Scientist: The target is a Rieske domain-containing protein from Pseudomonadota, and the binder is an antibody Fv.

Target: MSRVEAQTMAFDPPEASPGPWIDIGAAEDLPPGTMQRYESEGQRILIANIDGTPFAVDDTCTHEDASLYMGALQGDKVKCPLHGSRFCLRDGRALDEPAEIDLVCYPARFQNSRVEIVLTPRLD

Starting design: VH: QITLKESGPTLVKPTQTLTLTCTVSGFSKTSYFDNWIRQPPGKALEWLGVIDQFDTKLYNAAFMSRLTITKDNSKNQVVLTMNNMDPVDTATYYCARLDLRIFLYRLDYWGQGTLVTVSS VL: DIQMTQSPSSLSASVGDRVTITCKASQDKGDDLAWYQQKPGKAPKLLIYDASTLQTGVPDRFSGSGYGTDFTFTISSLQPEDIATYFCQQYFVLPLTFGQGTKLEIK

Computed backbone of the complex, before any changes:
Amino acid sequence: MSRVEAQTMAFDPPEASPGPWIDIGAAEDLPPGTMQRYESEGQRILIANIDGTPFAVDDTCTHEDASLYMGALQGDKVKCPLHGSRFCLRDGRALDEPAEIDLVCYPARFQNSRVEIVLTPRLD
Amino acid sequence: QITLKESGPTLVKPTQTLTLTCTVSGFSKTSYFDNWIRQPPGKALEWLGVIDQFDTKLYNAAFMSRLTITKDNSKNQVVLTMNNMDPVDTATYYCARLDLRIFLYRLDYWGQGTLVTVSS
Amino acid sequence: DIQMTQSPSSLSASVGDRVTITCKASQDKGDDLAWYQQKPGKAPKLLIYDASTLQTGVPDRFSGSGYGTDFTFTISSLQPEDIATYFCQQYFVLPLTFGQGTKLEIK
């Protein structure tokens, strides 16, 4: 299929577009299996590259106010440094006690060799 | 090759504030955490706290009331400040770097350590 | 805090001997455990992480095993350069905590 057909499909009405997209850094600075943190106006967001796909969640552990960036990335999960609770980075779900509340997720993408996110929470 | 070196006073008096500097050479583009760890003579190592490249900090609760860790990225330095020193704080103080990629638990970059004696 | 208790506190052995050191955690921590070697006047050197994985460049006479609360460190055939203090460290949660060490000497 040609690029014209791909562009034609882009005119299909999308789900409500997230926006605006914010450029938070070079994609080369977020290689697979790594995490970075973005902070703006008191909001902290953890961004991880899981097998070439970026995911963004709140950086604050929902059990205690610990930075998940200071924890451990284990595949598509992040482990809180204070109590060891893990969260799925794909959907924010709390996987282990003592954490019981899921992380807020944000849209994230690689675009034009940049990492981009939307600061408005993802609904799914 | 990353190297770390601790510098600062080797003798302080009780109640004084200790300031130690860790100078880091050989930079990495990866995420990392810089830790302060001490070893009292003949005793186990004690983890004091950690700071990341974005100035986020976590402290051992046993020390947090008198402990501050800061960074000076322009000088590639990590600074430990510890208030109200007591003779029990006599120890060798190390800085150590944790590489946060797939080896987040590796403390394989250590400074040589500096012995700080707290006495009158 | 997770407490780490090592045994023995000191050990004498001959070159060629098999040496075993144990470490017990006060709480189940899976395999988030490291072993270090510390020679007199030197900083610790990481030997083993994830309870059983050898750090790059570490001789294969060093090994580790265990899961949960009970961990074992072994030197299969003791060499003269292995004189040091050995200790475990957990990294399941902060604060990072360390065993008190096992001083190893050659007879």

How does the antibody sit?

Colleague: Every structure and outcome here comes from prediction rather than measurement. With each chain numbered sequentially, heavy Phe33, Val50, Phe54, Thr56 and Leu58 gather around target Tyr69 and Met70. Light residues 92 to 94 lie along target Pro81 to Gly84, and light Asp32 pairs with target Lys79.

Scientist: What happens with heavy aspartate 52 to valine plus heavy lysine 57 to aspartate?

Colleague: Asp52 forms a salt bridge with target Arg37, while Lys57 has no lasting contact. The variant is computed to be strongly unfavorable. No reliable pose emerges, so losing a polar group near Arg37 is only a possible cause, and either change could be responsible.

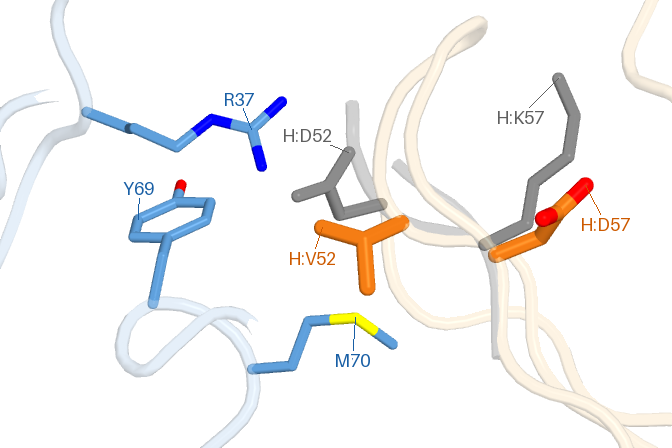
Heavy aspartate 52 to valine and lysine 57 to aspartate near target Arg37, Tyr69 and Met70, with old side chains gray, new ones orange and target residues blue. Only one of the repeated predictions is pictured each time, with dashes for its possible hydrogen bonds; the text counts only contacts that most of the models share.

Scientist: And heavy phenylalanine 33 to leucine?

Colleague: Phe33 rests against target Tyr69 and Met70. This change is computed to be neutral, so the starting design stays. Leucine keeps only Met70, and small contacts shift elsewhere, suggesting that the ring contributes little.

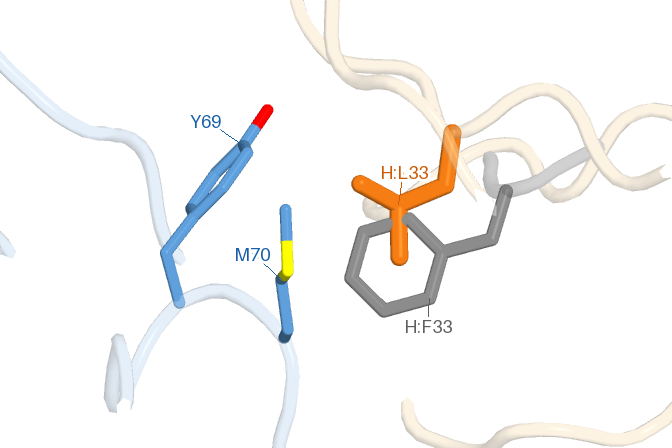
Heavy phenylalanine 33 to leucine beside target Tyr69 and Met70.

Scientist: How about heavy isoleucine 51 to tryptophan with heavy leucine 100 to glutamine?

Colleague: Ile51 does not engage the target, and Leu100 just grazes target Tyr69. The pair is computed to be neutral and is set aside. Trp51 stays out of contact, while Gln100 lies against Tyr69 and hydrogen-bonds to it. That gain may be offset by losses, including the bond from heavy Ser31 to target Gln36.

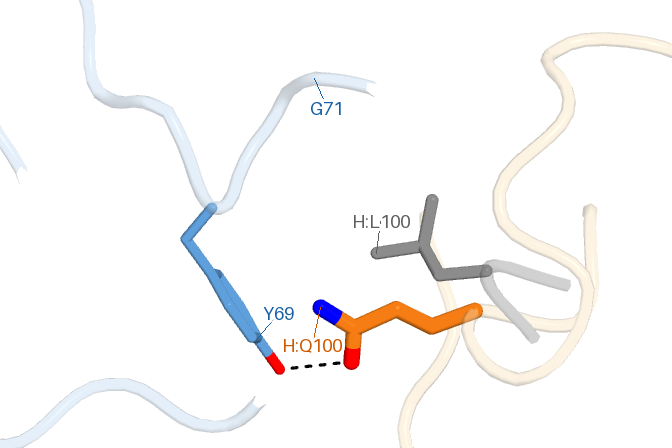
Heavy leucine 100 to glutamine beside target Tyr69 and Gly71.

Scientist: What about heavy phenylalanine 33 to arginine with heavy leucine 58 to tyrosine?

Colleague: Both old residues touch target Met70, with Phe33 also on Tyr69 and Leu58 on Pro81. Together the changes are computed to be strongly favorable, and this becomes the working design. Arg33 hydrogen-bonds to the backbone of target Tyr69, Met70 and Gly71. Tyr58 bonds to the backbone of target Ser67 and reaches Leu82, and both new residues still touch Met70. Satisfying exposed backbone groups while keeping the methionine covered probably helps, though this variant cannot divide the credit.

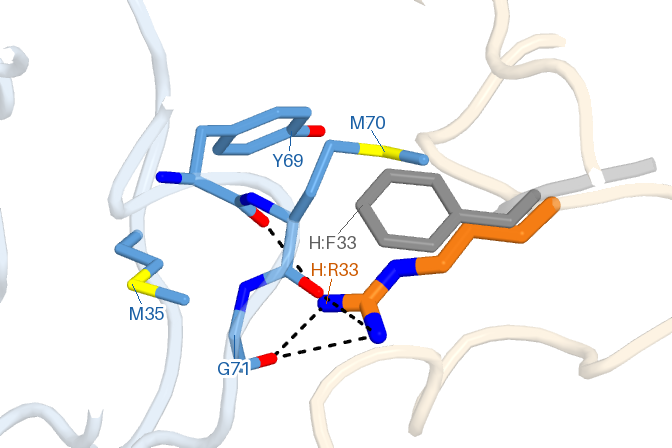
Heavy phenylalanine 33 to arginine among target Met35, Tyr69, Met70 and Gly71.

Scientist: Suppose the heavy chain takes arginine 33 to serine, isoleucine 102 to alanine and tyrosine 105 to aspartate.

Colleague: Arg33 holds those backbone bonds, Ile102 has no stable partner, and Tyr105 bonds to the backbone of target Met70. The result is computed to be strongly unfavorable. Ser33 hardly reaches Met70 and Asp105 loses contact, although Ala102 gains a backbone bond with target Gly33 and touches Leu73. The lost bonds around Met70 likely outweigh that gain.

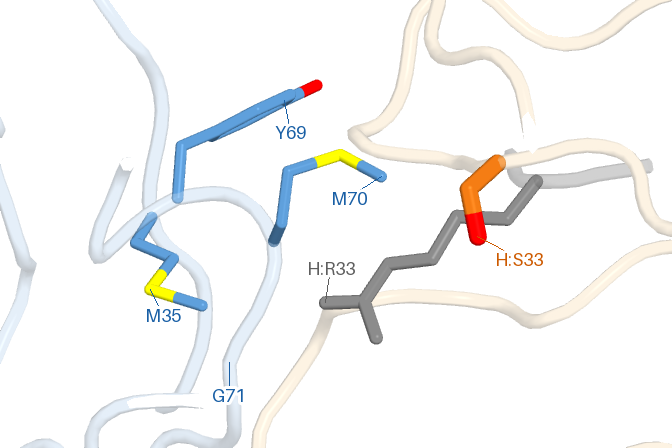
Heavy arginine 33 to serine near target Met35, Tyr69, Met70 and Gly71.

Scientist: What does heavy arginine 33 to tyrosine do alone?

Colleague: It replaces the side chain bonded to target residues 69 to 71, and is computed to be strongly unfavorable. The pose is too uncertain to read, but a hydroxyl on a rigid ring presumably cannot substitute for arginine's several hydrogen-bond donors.

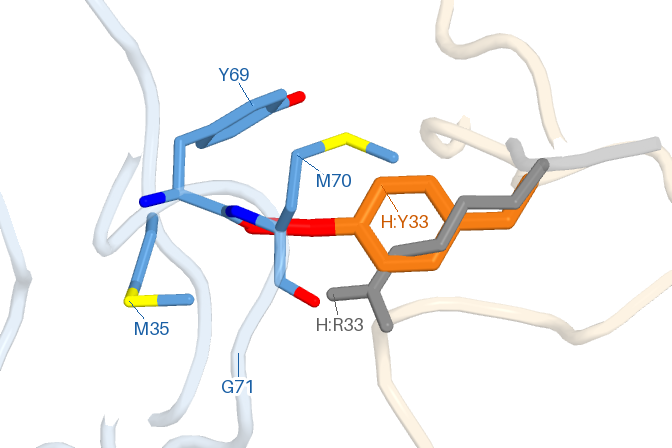
Heavy arginine 33 to tyrosine near target Met35, Tyr69, Met70 and Gly71.

Scientist: And heavy arginine 33 to threonine?

Colleague: The arginine starts with the same backbone bonds and its contact with target Met70. Threonine is also computed to be strongly unfavorable. It touches Met70 but makes none of those bonds, probably because it is too short. Heavy Asp52 regains a salt bridge to target Arg37 that the working design lacks, which evidently does not compensate.

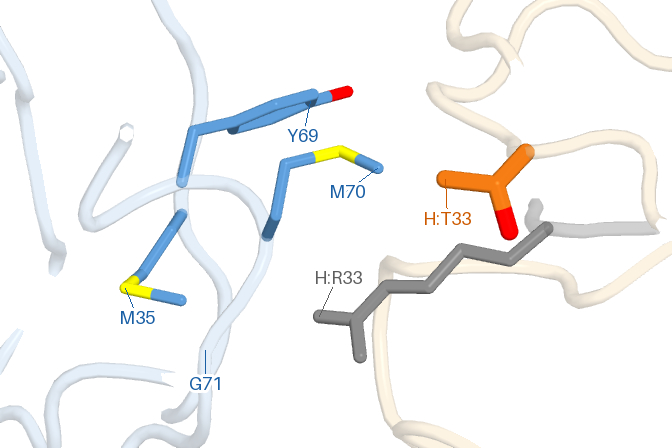
Heavy arginine 33 to threonine near target Met35, Tyr69, Met70 and Gly71.

Scientist: How does light lysine 29 to isoleucine fare?

Colleague: Lys29 makes no consistent contact with the target. The change is computed to be favorable and joins the working design. Ile29 makes none either, so the contacts do not explain the gain. A hydrophobic residue might steady its own loop, but that is conjecture.

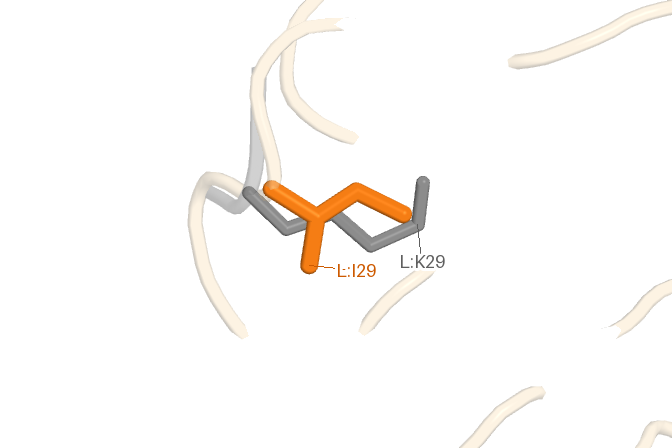
Light lysine 29 to isoleucine, with no target residue close enough to draw.

Scientist: What about heavy tyrosine 58 to leucine, the starting residue?

Colleague: Tyr58 bonds to the backbone of target Ser67 and lies against Met70 and Leu82. Reverting it is computed to be unfavorable, so tyrosine stays. Leucine touches target Met70 and Pro81 but has no hydroxyl for Ser67. This isolates a contribution from Tyr58, plausibly through that bond and its broader ring.

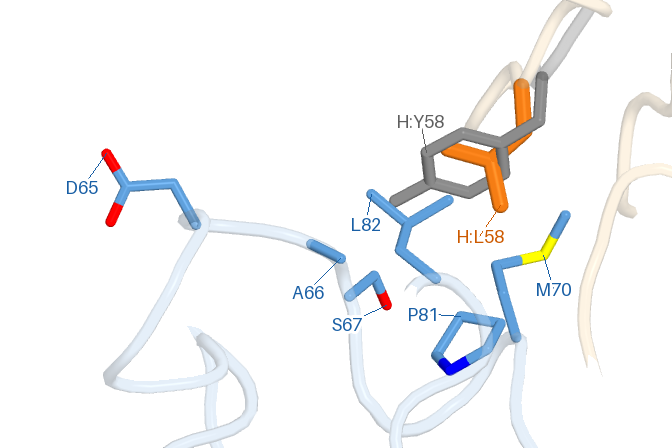
Heavy tyrosine 58 to leucine among target Ser67, Met70, Pro81 and Leu82.

Scientist: Take lysine 29 to histidine, phenylalanine 103 to proline and leucine 104 to valine, all in the heavy chain.

Colleague: Heavy Lys29 has no regular contact, Phe103 leans on target Thr34, Met35 and Tyr69, and Leu104 brushes target Ala72. The combination is computed to be favorable, and all three enter the working design. Pro103 meets target Gly33, while His29 and Val104 have no steady partners. Elsewhere, heavy Arg101 reaches target Asp29, heavy Leu100 settles on target Tyr69 and heavy Gln53 bonds to target Gln36, though heavy Tyr105 loses its bond to Met70. Proline may reshape the loop to its neighbors' benefit, but no single change can be credited.

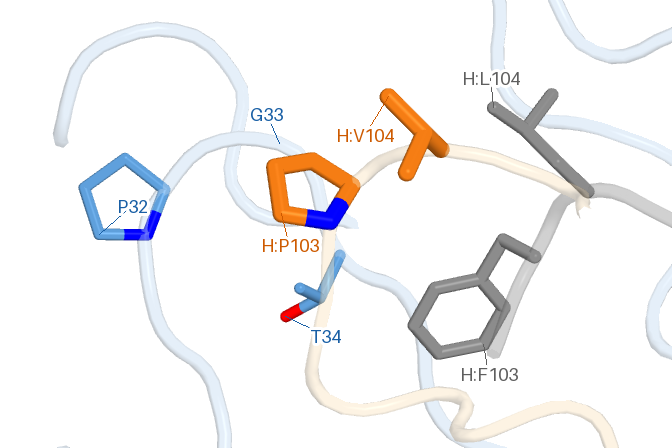
Heavy phenylalanine 103 to proline and leucine 104 to valine near target Pro32, Gly33 and Thr34, with the old binder laid onto the new pose.

Scientist: And light phenylalanine 92 to tyrosine?

Colleague: Phe92 sits against target Lys79 and Gly84, and its backbone bonds to Lys79. Tyrosine is computed to be neutral and is not kept. It makes the same contacts, so the added hydroxyl seems to find no use. Heavy Arg101 also loses its packing against target Asp29.

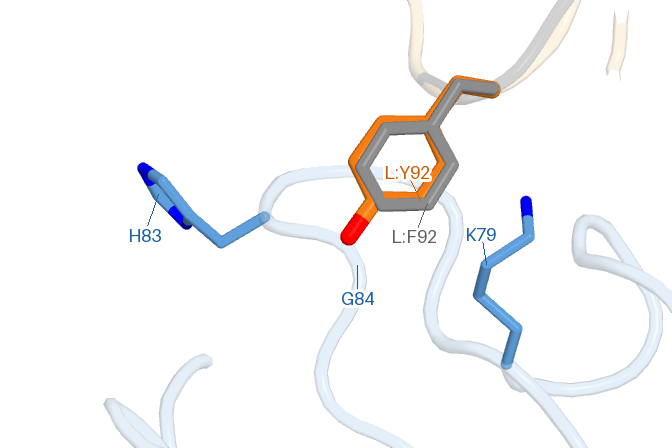
Light phenylalanine 92 to tyrosine beside target Lys79, His83 and Gly84.

Scientist: What of heavy serine 31 to isoleucine, heavy aspartate 52 to asparagine and heavy tyrosine 105 to leucine?

Colleague: Ser31 bonds to target Gln36, and Asp52 now simply touches target Met70. Tyr105 covers target Ala72 and Leu73 and bonds to the latter's backbone. This variant is computed to be unfavorable. Ile31 touches target Asp29 and Gln36, Asn52 keeps Met70, and Leu105 keeps only Ala72. Trading hydrogen bonds for nonpolar contact is a likely cost, though the lost charge could also matter.

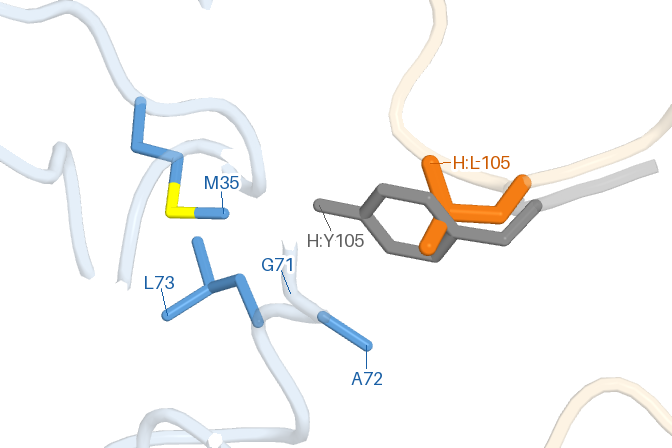
Heavy tyrosine 105 to leucine near target Met35, Gly71, Ala72 and Leu73.

Scientist: How about heavy arginine 33 to phenylalanine, heavy glutamine 53 to valine and light phenylalanine 92 to tryptophan?

Colleague: Arg33 grips the target backbone around Met70, Gln53 bonds to target Gln36 and Tyr69, and Phe92 meets target Lys79 and Gly84. The set is computed to be strongly unfavorable. Phe33 touches Tyr69 and Met70 without bonding, Val53 falls out of contact, and Trp92 holds Lys79 but loses Gly84. The salt bridge from heavy Arg101 to target Asp29 also disappears. The lost polar contacts probably account for much of the drop.

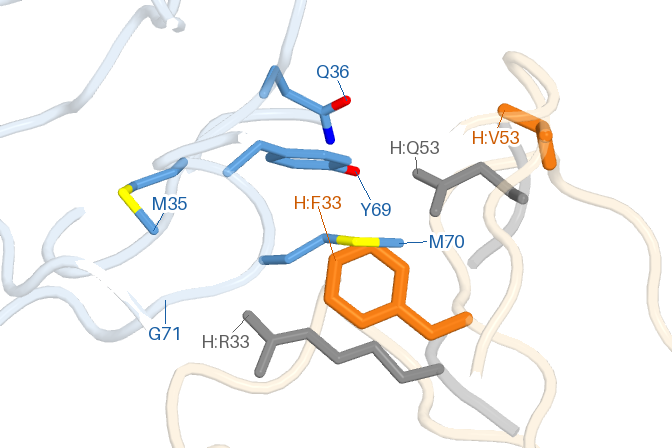
Heavy arginine 33 to phenylalanine and glutamine 53 to valine near target Gln36, Tyr69, Met70 and Gly71.

Scientist: And heavy arginine 33 to lysine with heavy proline 103 to tyrosine?

Colleague: Arg33 bonds along target Tyr69 to Gly71, and Pro103 rests on target Gly33. The pair is computed to be unfavorable. Lys33 touches Tyr69 and Met70 but bonds only to Tyr69's backbone. Tyr103 contacts target Thr34 and Met35 and bonds to the backbone of Met35 and Leu73, while heavy Gln53, Leu100 and Arg101 each lose a contact. Positive charge alone may not replace arginine's forked end, but removing proline could also be responsible.

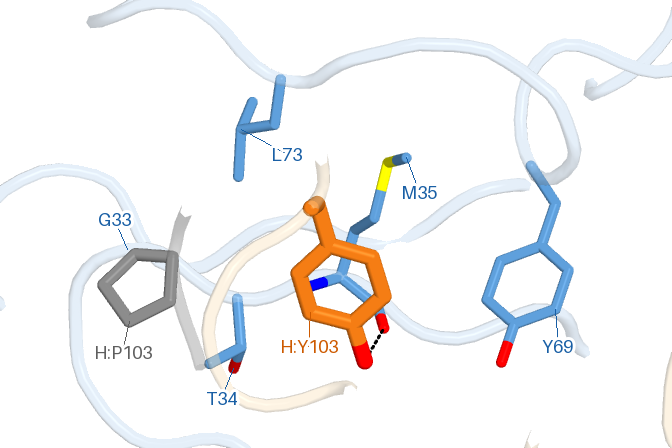
Heavy proline 103 to tyrosine near target Gly33, Thr34, Met35 and Leu73, with the old binder laid onto the new pose.

Scientist: Which design comes out best overall?

Colleague: It is the working design with heavy His29, Arg33, Tyr58, Pro103 and Val104, plus light Ile29. It is computed to be strongly favorable against the start, with a confidently predicted interface.

Final design: VH: QITLKESGPTLVKPTQTLTLTCTVSGFSHTSYRDNWIRQPPGKALEWLGVIDQFDTKYYNAAFMSRLTITKDNSKNQVVLTMNNMDPVDTATYYCARLDLRIPVYRLDYWGQGTLVTVSS VL: DIQMTQSPSSLSASVGDRVTITCKASQDIGDDLAWYQQKPGKAPKLLIYDASTLQTGVPDRFSGSGYGTDFTFTISSLQPEDIATYFCQQYFVLPLTFGQGTKLEIK

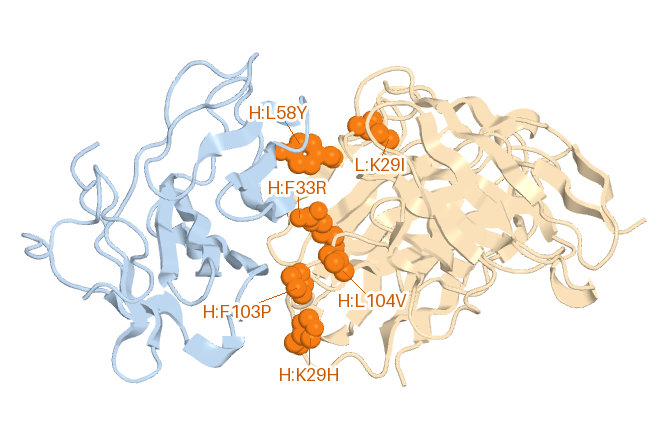
The whole final complex, with the target pale blue, the binder pale orange and side chains that differ from the start as orange spheres.

Scientist: So what does this target want from a binder?

Colleague: The predictions favor covering target Tyr69 and Met70 while hydrogen-bonding to the nearby backbone. The clearest preferences are arginine at heavy 33, with its long reach and multiple donors, and tyrosine at heavy 58. Support for heavy Ser31, Gln53 and Tyr105 as hydrogen-bond partners, and for heavy Asp52 and Pro103, is less direct because it comes from combined changes. Around the edge, heavy Arg101 and light Asp32 complement target Asp29 and Lys79. Light 92 accepts phenylalanine or tyrosine, and light 29 prefers isoleucine to lysine despite lacking contact. The predictions disfavor short or aromatic replacements for heavy Arg33, and variants that exchange the interface's hydrogen bonds for nonpolar contact alone.